# Side chains at the interface: a minibinder for a yeast sulfurtransferase

The target was thiosulfate:glutathione sulfurtransferase from the yeast family Saccharomycetaceae, and the sequence used may represent one domain of it.

Target sequence: MWKAVMNAWNGTESQSKNVSNIQSYSFEDMKRIVGKHDPNVVLVDVREPSEYSIVHIPASINVPYRSHPDAFALDPLEFEKQIGIPKPDSAKELIFYCASGKRGGEAQKVASSHGYSNTSLYPGSMNDWVSHGGDKLDL

Starting binder sequence: PPLSPRERERERERELPEAIQRIIYRAVIFLDTIEDEGIPLSPEETAAALRYNALRDLRRELRRIYQ

Modelled complex:
Amino acid sequence: MWKAVMNAWNGTESQSKNVSNIQSYSFEDMKRIVGKHDPNVVLVDVREPSEYSIVHIPASINVPYRSHPDAFALDPLEFEKQIGIPKPDSAKELIFYCASGKRGGEAQKVASSHGYSNTSLYPGSMNDWVSHGGDKLDL
Amino acid sequence: PPLSPRERERERERELPEAIQRIIYRAVIFLDTIEDEGIPLSPEETAAALRYNALRDLRRELRRIYQ
């Protein structure tokens, strides 16, 4: 019990559920991706808005999984109505992350089932980002 | 060469808020992580874990900044 609590605080490796055929990125990959500013890549933070507003990866969009688990199944008009931003074009790469990787993986599954052929994960998510000092980077 | 007293004071004024900000980030991410991982903490246990870890980290930073 307390080892799991300490791991959750320190940002040590969470129980990632990386499925074998899903592109997964490391912190160094994410740092490069964020710094590149490629308009064909969208970082999707699936944490709730109160979490996102405190700290998030630069340039990410917020599509809350808990409050909107089927967001990526919505048509573009309804997506924008419920989420508050335009639905990403289906041709873009979507990189999903959350706090520790679990919600990101679930959101990725929904998107890949609904027209997004290029989806990826940052399984380390905000735990990994902050533990490596990503929040202090000027990207 | 060691910093002057005035230079060290200016450094502390910057370092302390940054250390506190990082502890706040860790606390927020911790709450998200225990929920995602399904760690079965009561509200009282959650508060105790937050307090323990945040105070430990703060004490460590204060020793570093003010030694």

The site was largely helical. It included hydrophobic target residues such as V5, M6, W9, I54 and V130, along with charged ones such as R47, E51, R66 and R103.

The binder was a 67-residue miniprotein, for which the model initially found no reliable placement on the target. All structures and effects described here were computed, and they remain predictions that no measurement has verified. Each round made substitutions in the current lead, meaning the best design up to that point. Residues below belong to the binder unless identified as the target's.

## Round 1: Positions 27, 32, 35 and 53

The substitutions were A to S at position 27, D to E at position 32, E to R at position 35 and N to P at position 53. Modelled with the target, the variant was seemingly a weaker binder than the starting design, which remained the lead. Neither had a dependable placement, so contacts could not explain the difference. Proline may have disturbed the binder's second helix, although its effect was not isolated.

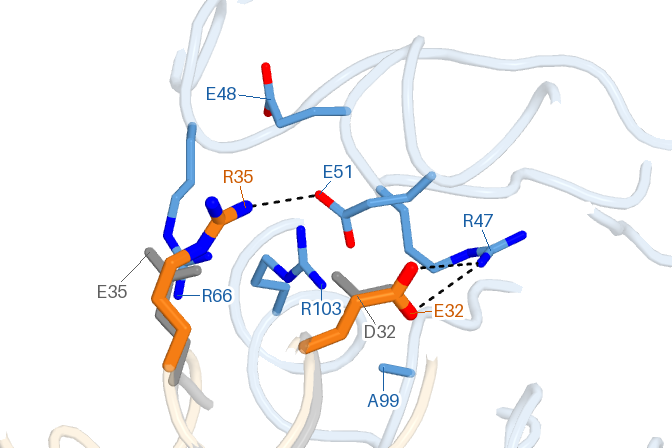
Binder D32 to E and E35 to R near target R47, E51, R66 and R103, with old side chains gray, new ones orange and target residues blue. Each close-up shows one of several predicted models, with close polar atoms joined by dashes; a bond that most other predictions lack is treated as absent in the text.

## Round 2: Position 53

Taken alone, N to L at position 53 was predicted to tighten binding, and the variant became the current lead. The binder now settled into a defined position, with L53 on its second helix resting against target M6 and W9. Replacing a polar amide with a hydrocarbon side chain probably gave these nonpolar residues a better partner.

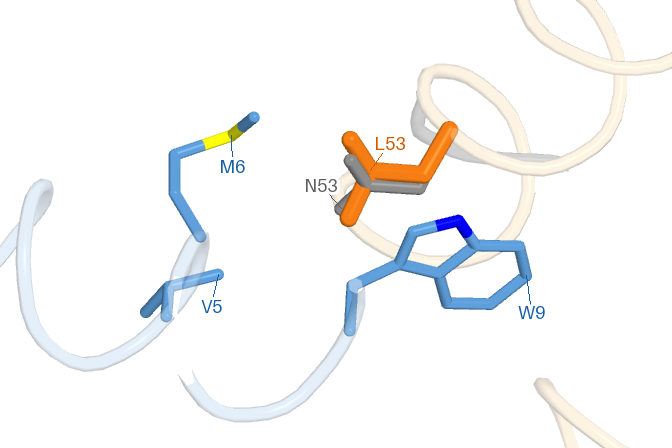
Binder N53 to L, beside target V5, M6 and W9.

## Round 3: Positions 29 and 34

With I to Y at position 29 and I to V at position 34, the predicted interaction was greatly weakened, and neither was kept. On the lead's first helix, I29 nestled against target M126, N127 and V130, while I34 only grazed target A8. The variant could not be placed reliably. Tyrosine may have been too large for the space at position 29, though the valine could also have contributed.

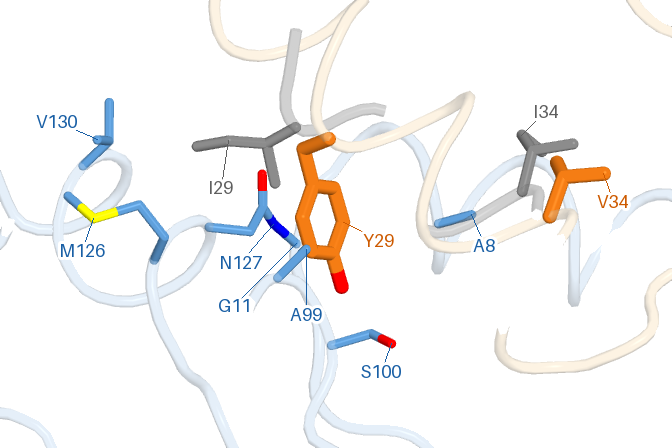
Binder I29 to Y and I34 to V, with target A8, M126, N127 and V130.

## Round 4: Positions 22 and 32

The variant carrying R to E at position 22 and D to N at position 32 appeared a much weaker binder in the model and was dropped. R22 had lain against the similarly charged target K136, so glutamate might have seemed helpful there. D32, however, had formed salt bridges with target R66 and R103, which neutral asparagine cannot make. Losing that charge may explain why no convincing complex emerged.

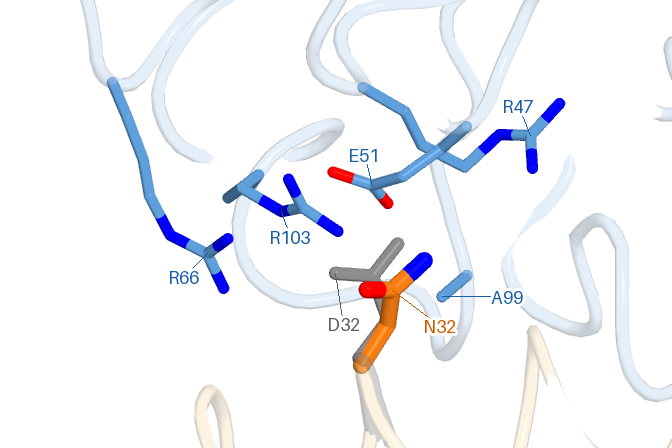
Binder D32 to N, overlaid on the earlier design's pose, near target E51, R66 and R103.

## Round 5: Positions 30, 35, 39 and 53

This round combined F to V at position 30, E to D at position 35, I to V at position 39 and L to I at position 53. The variant was expected to bind far less tightly than the current lead, which stood.

F30 had contacted target V5, A8 and W9, and E35 had formed a salt bridge with target R66. I39 had met target A4, and L53 target M6 and W9. Three side chains became smaller and the fourth branched differently, which together may have loosened the fit enough to leave the binder without a clear placement.

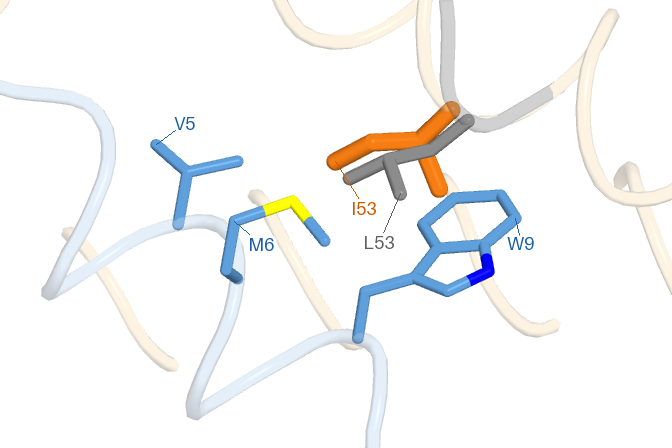
Binder L53 to I, beside target V5, M6 and W9.

## Round 6: Positions 29 and 39

After I to W at position 29 and I to F at position 39, the computed interaction was sharply weakened, and the lead was unchanged. I29 had fitted against target M126, N127 and V130, and I39, in the binder's loop, against target A4. The aromatic replacements yielded no trustworthy pose. As in round 3, excess bulk was a plausible cause, but neither position was tested alone.

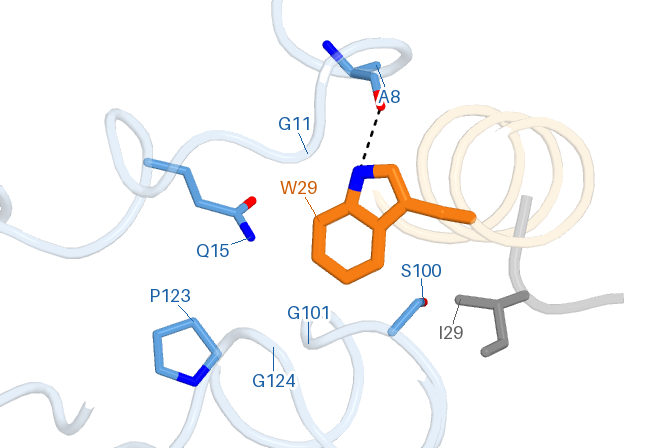
Binder I29 to W, with target A8, G11, S100 and P123.

## Round 7: Positions 32 and 35

Modelled with D to R at position 32 and E to R at position 35, the design seemed a far weaker binder and was set aside. Both acids had paired with target R66, and D32 also with target R103. The variant had no settled position, plausibly because two new positive charges would face those target arginines.

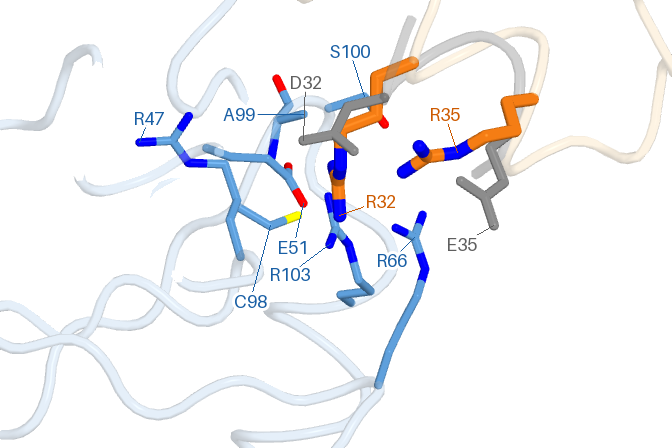
Binder D32 to R and E35 to R, overlaid on the earlier design's pose, near target R47, R66 and R103.

## Round 8: Position 24

On its own, I to Y at position 24 was predicted to give tighter binding, and it was carried forward. Isoleucine had made no consistent contact, whereas the longer tyrosine reached target I54. Elsewhere, R22 lost contact with target K136, and D32 lost both its packing against target A99 and its salt bridge with target R103. The added hydrophobic contact apparently outweighed those losses.

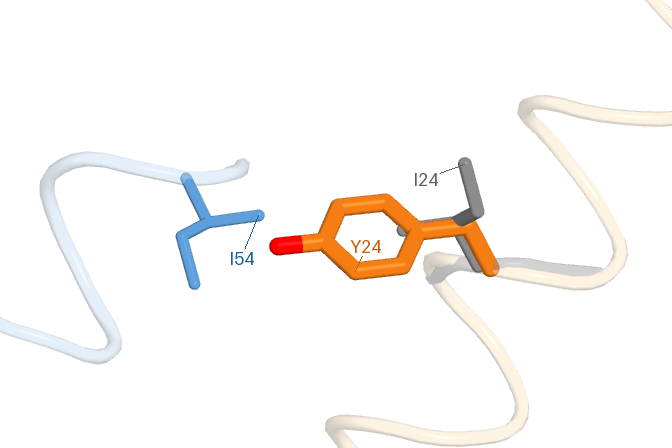
Binder I24 to Y, beside target I54.

## Round 9: Positions 30 and 32

With F to W at position 30 and D to N at position 32, the modelled interaction was much weakened, and both were discarded. F30 had sat against target V5, A8 and W9, where a larger indole ring might not fit. D32 had pressed against target E51, another acid, but any relief from removing that repulsion was not enough to preserve a credible complex.

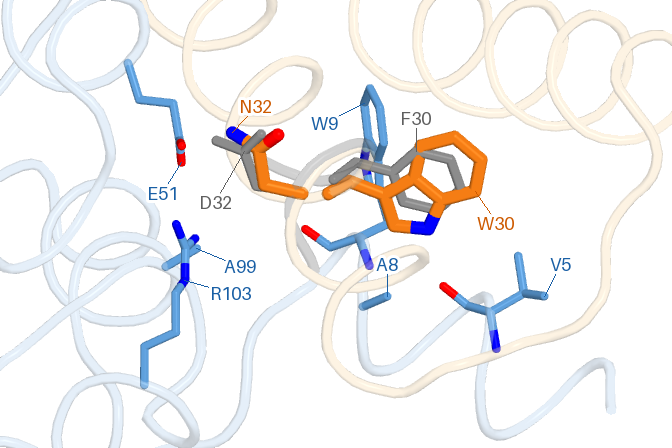
Binder F30 to W and D32 to N, overlaid on the earlier design's pose, with target V5, A8, W9 and E51.

## Round 10: Positions 18, 23, 30 and 50

The substitutions were E to D at position 18, I to K at position 23, F to Y at position 30 and L to M at position 50. The modelled variant looked a far weaker binder and was not retained.

E18 had only brushed target K136, and I23 target W9. F30 and L50 had both packed against that same tryptophan. Adding a charge and a hydroxyl around this nonpolar patch may have been costly, but the variant's placement was too uncertain to tell.

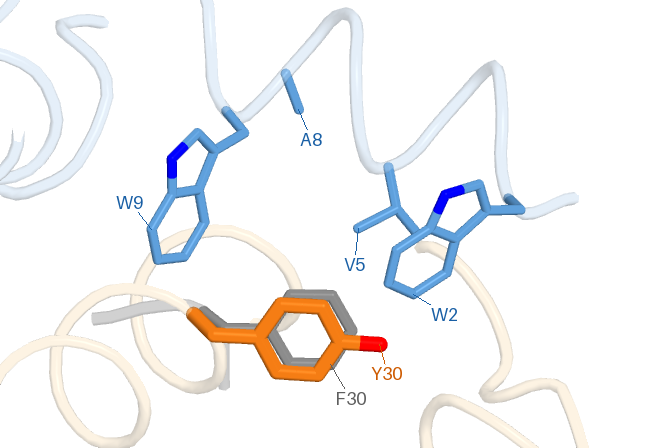
Binder F30 to Y, with target W2, V5, A8 and W9.

## Round 11: Positions 24 and 30

Together, Y to F at position 24 and F to L at position 30 were predicted to loosen binding greatly, so the lead stood. F24 still met target I54, and L30 still met target V5, A8 and W9. D32 even gained contact with target A99, and A49 with target W2. The contacts therefore did not explain the result, although leucine may have filled the patch less well than an aromatic ring.

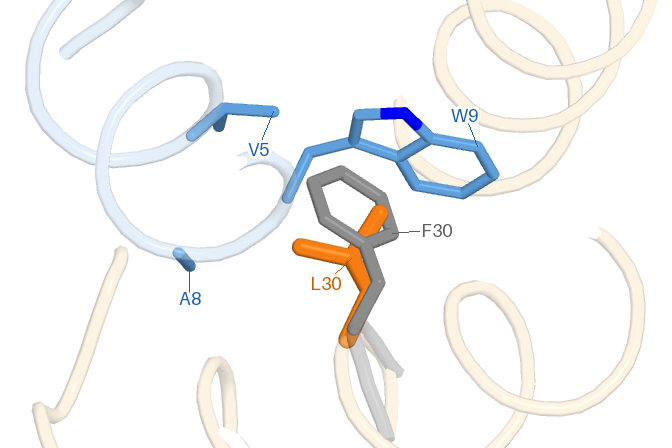
Binder F30 to L, with target V5, A8 and W9.

## Round 12: Positions 26 and 35

With R to K at position 26 and E to R at position 35, the predicted interaction was strengthened, and both joined the lead. K26 leaned on target W9 as arginine had. Position 35 exchanged a salt bridge with target R66 for packing against it, despite their like charges.

Meanwhile, D32 regained salt bridges with target R66 and R103, which may have compensated. R35 had also appeared in rounds 1 and 7, so its value probably depended on the accompanying substitutions.

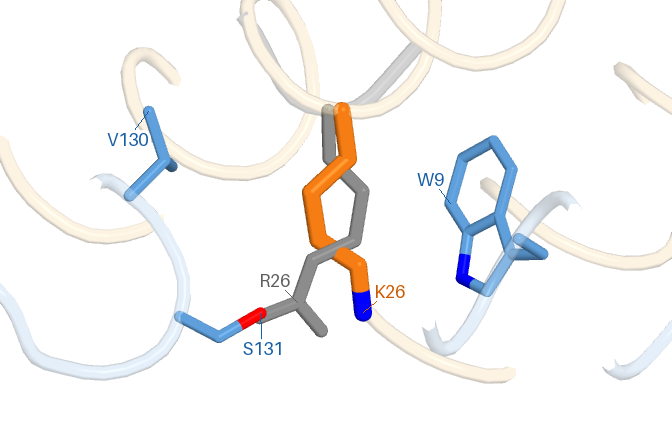
Binder R26 to K, with target W9, V130 and S131.

## Round 13: Position 25

The variant with Y to H at position 25 was seemingly a weaker binder when modelled, and tyrosine stayed. Y25 had spanned target I54, V55, V130 and D135. Histidine gained a hydrogen bond to target D135 but no longer reached target I54. E18 and Q21 also lost their contacts with target K136, and I29 its contact with target A99. The larger ring's coverage appeared to be worth more than the new hydrogen bond.

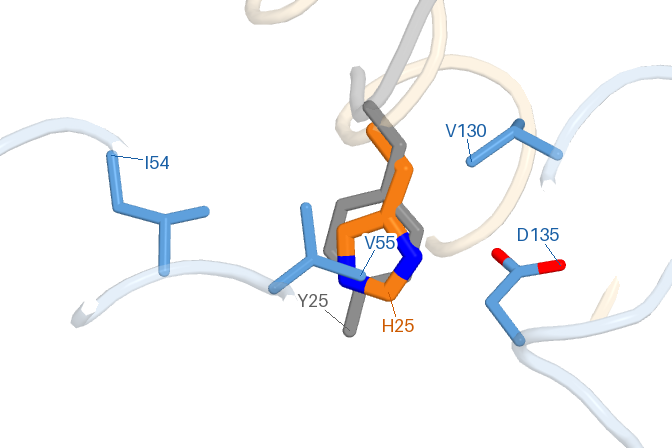
Binder Y25 to H, among target I54, V55, V130 and D135.

## Round 14: Positions 24, 27, 29 and 53

This round introduced Y to P at position 24, A to M at position 27, I to L at position 29 and L to M at position 53. Binding was expected to be far looser than in the current lead, and none was kept.

All four original residues had touched the target: Y24 at target I54, A27 and L53 at target W9, and I29 around target M126. No reliable pose remained. Proline within the first helix was a likely culprit, though the other three could also have spoiled the packing.

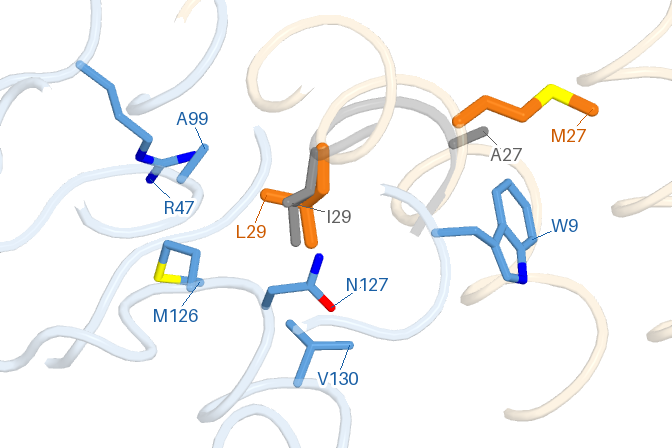
Binder I29 to L and A27 to M, overlaid on the earlier design's pose, with target W9, M126, N127 and V130.

## Round 15: Positions 17, 32, 59 and 62

The substitutions were P to A at position 17, D to E at position 32, R to E at position 59 and L to R at position 62. The computed interaction was strengthened, and all four were carried forward.

Only position 32 made steady contact. The longer glutamate formed a salt bridge with target R47 in place of those with target R66 and R103, and still lay against target E51 and A99. I29 lost its contact with target A99. The new pairing may have helped, but so might replacing a helical proline with alanine, and the credit could not be divided.

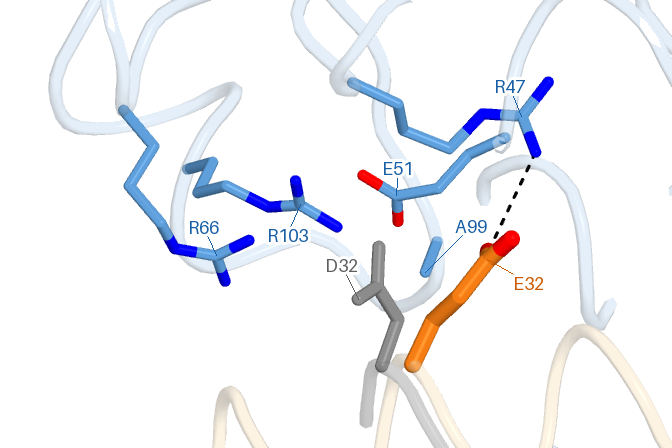
Binder D32 to E, with target R47, E51, R66, A99 and R103.

## Round 16: Position 32

With E to N at position 32, the modelled design seemed a weaker binder, and glutamate was retained. Asparagine still touched target E51, now without charge repulsion, but lost the salt bridge to target R47 and the packing against target A99. Y24 also parted from target I54, while L50 gained contact with target W9. This single substitution suggested that glutamate's charge, reach or both were useful despite the neighbouring acid.

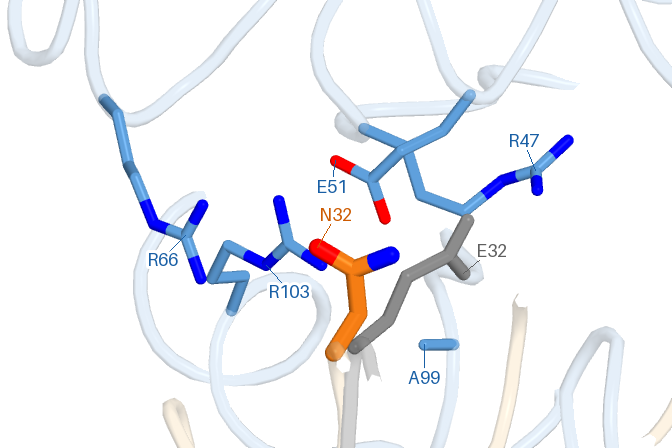
Binder E32 to N, near target R47, E51 and A99.

## Round 17: Positions 25, 34, 36 and 39

This variant carried Y to H at position 25, I to P at position 34, D to H at position 36 and I to M at position 39. It was predicted to bind much less tightly, and the lead held.

D36 had made salt bridges with target R66 and R103 and a backbone hydrogen bond with target K102. I34 had skimmed target A8, and I39 had rested on target A4. H25 had already fared worse alone, and removing an acid while putting proline in a helix probably added to the damage, leaving no well-defined complex.

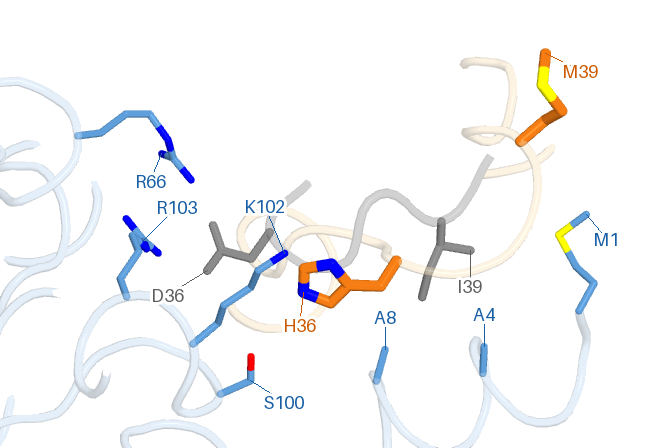
Binder I39 to M and D36 to H, overlaid on the earlier design's pose, with target A4, R66, K102 and R103.

## Round 18: Positions 22 and 27

After R to S at position 22 and A to K at position 27, the predicted interaction was weakened, and neither was adopted. R22 had scarcely reached target V130, whereas serine formed a hydrogen bond with target D135. K27 maintained alanine's contact with target W9, but I23 lost its own. A long, charged side chain may have disturbed the packing around that ring.

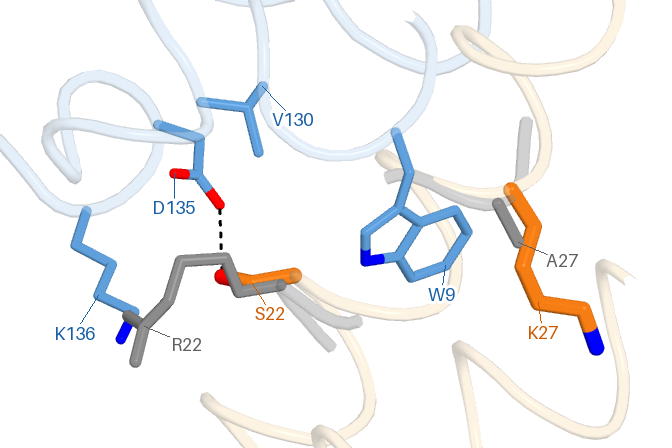
Binder R22 to S and A27 to K, with target W9, V130, D135 and K136.

## Round 19: Position 46

The variant with T to I at position 46 was seemingly no different as a binder in the model, and the lead kept threonine. Neither side chain made a lasting contact from this spot on the second helix, so the added hydrophobic surface presumably had nothing on the target to engage.

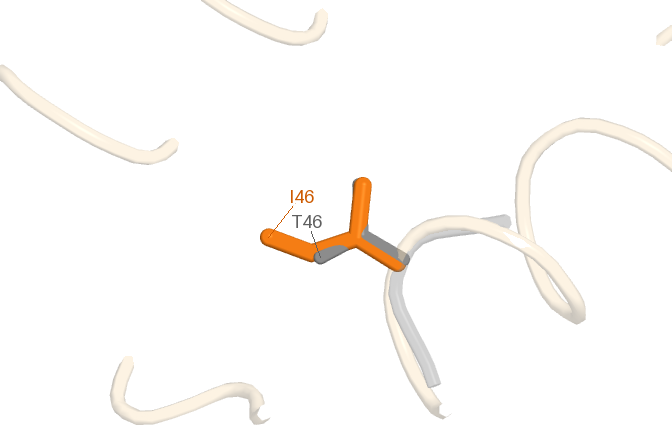
Binder T46 to I, with no target residue near enough to be drawn.

## What the predictions favored

The best design was the lead from round 15, which combined the substitutions of rounds 2, 8, 12 and 15. It had a confidently modelled interface and was predicted to bind far better than the start.

Final binder sequence: PPLSPRERERERERELAEAIQRIYYKAVIFLETIRDEGIPLSPEETAAALRYLALRDLERERRRIYQ

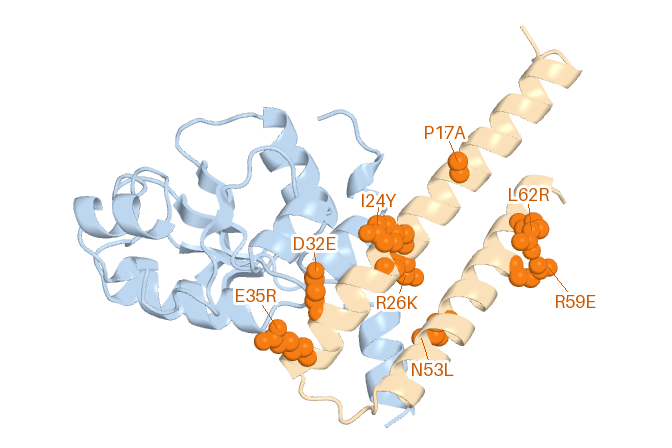
The whole final complex, with the target pale blue, the binder pale orange and side chains that differ from the start as orange spheres.

The predictions favored close hydrophobic packing around target V5, M6, A8 and W9. Leucine at position 53 had the clearest support, since it alone produced a defined pose. Phenylalanine at 30 and a small residue at 27 also seemed preferable, although their alternatives were only tried in combination. Near target I54, single substitutions favored tyrosine over isoleucine at 24 and over histidine at 25. I29 covered target M126, N127 and V130, and I39 covered target A4.

At the charged patch, the predictions favored acids at positions 32 and 36, with E32 facing target R47 and D36 facing target R66 and R103. Arginine was acceptable at 35 with those acids in place.

The predictions disfavored variants that removed either acid, put proline into a helix, placed bulky aromatics at 29, or replaced F30 or L53 even with similar residues. Most of those warnings came from grouped substitutions, so they applied more firmly to the combinations than to any one residue.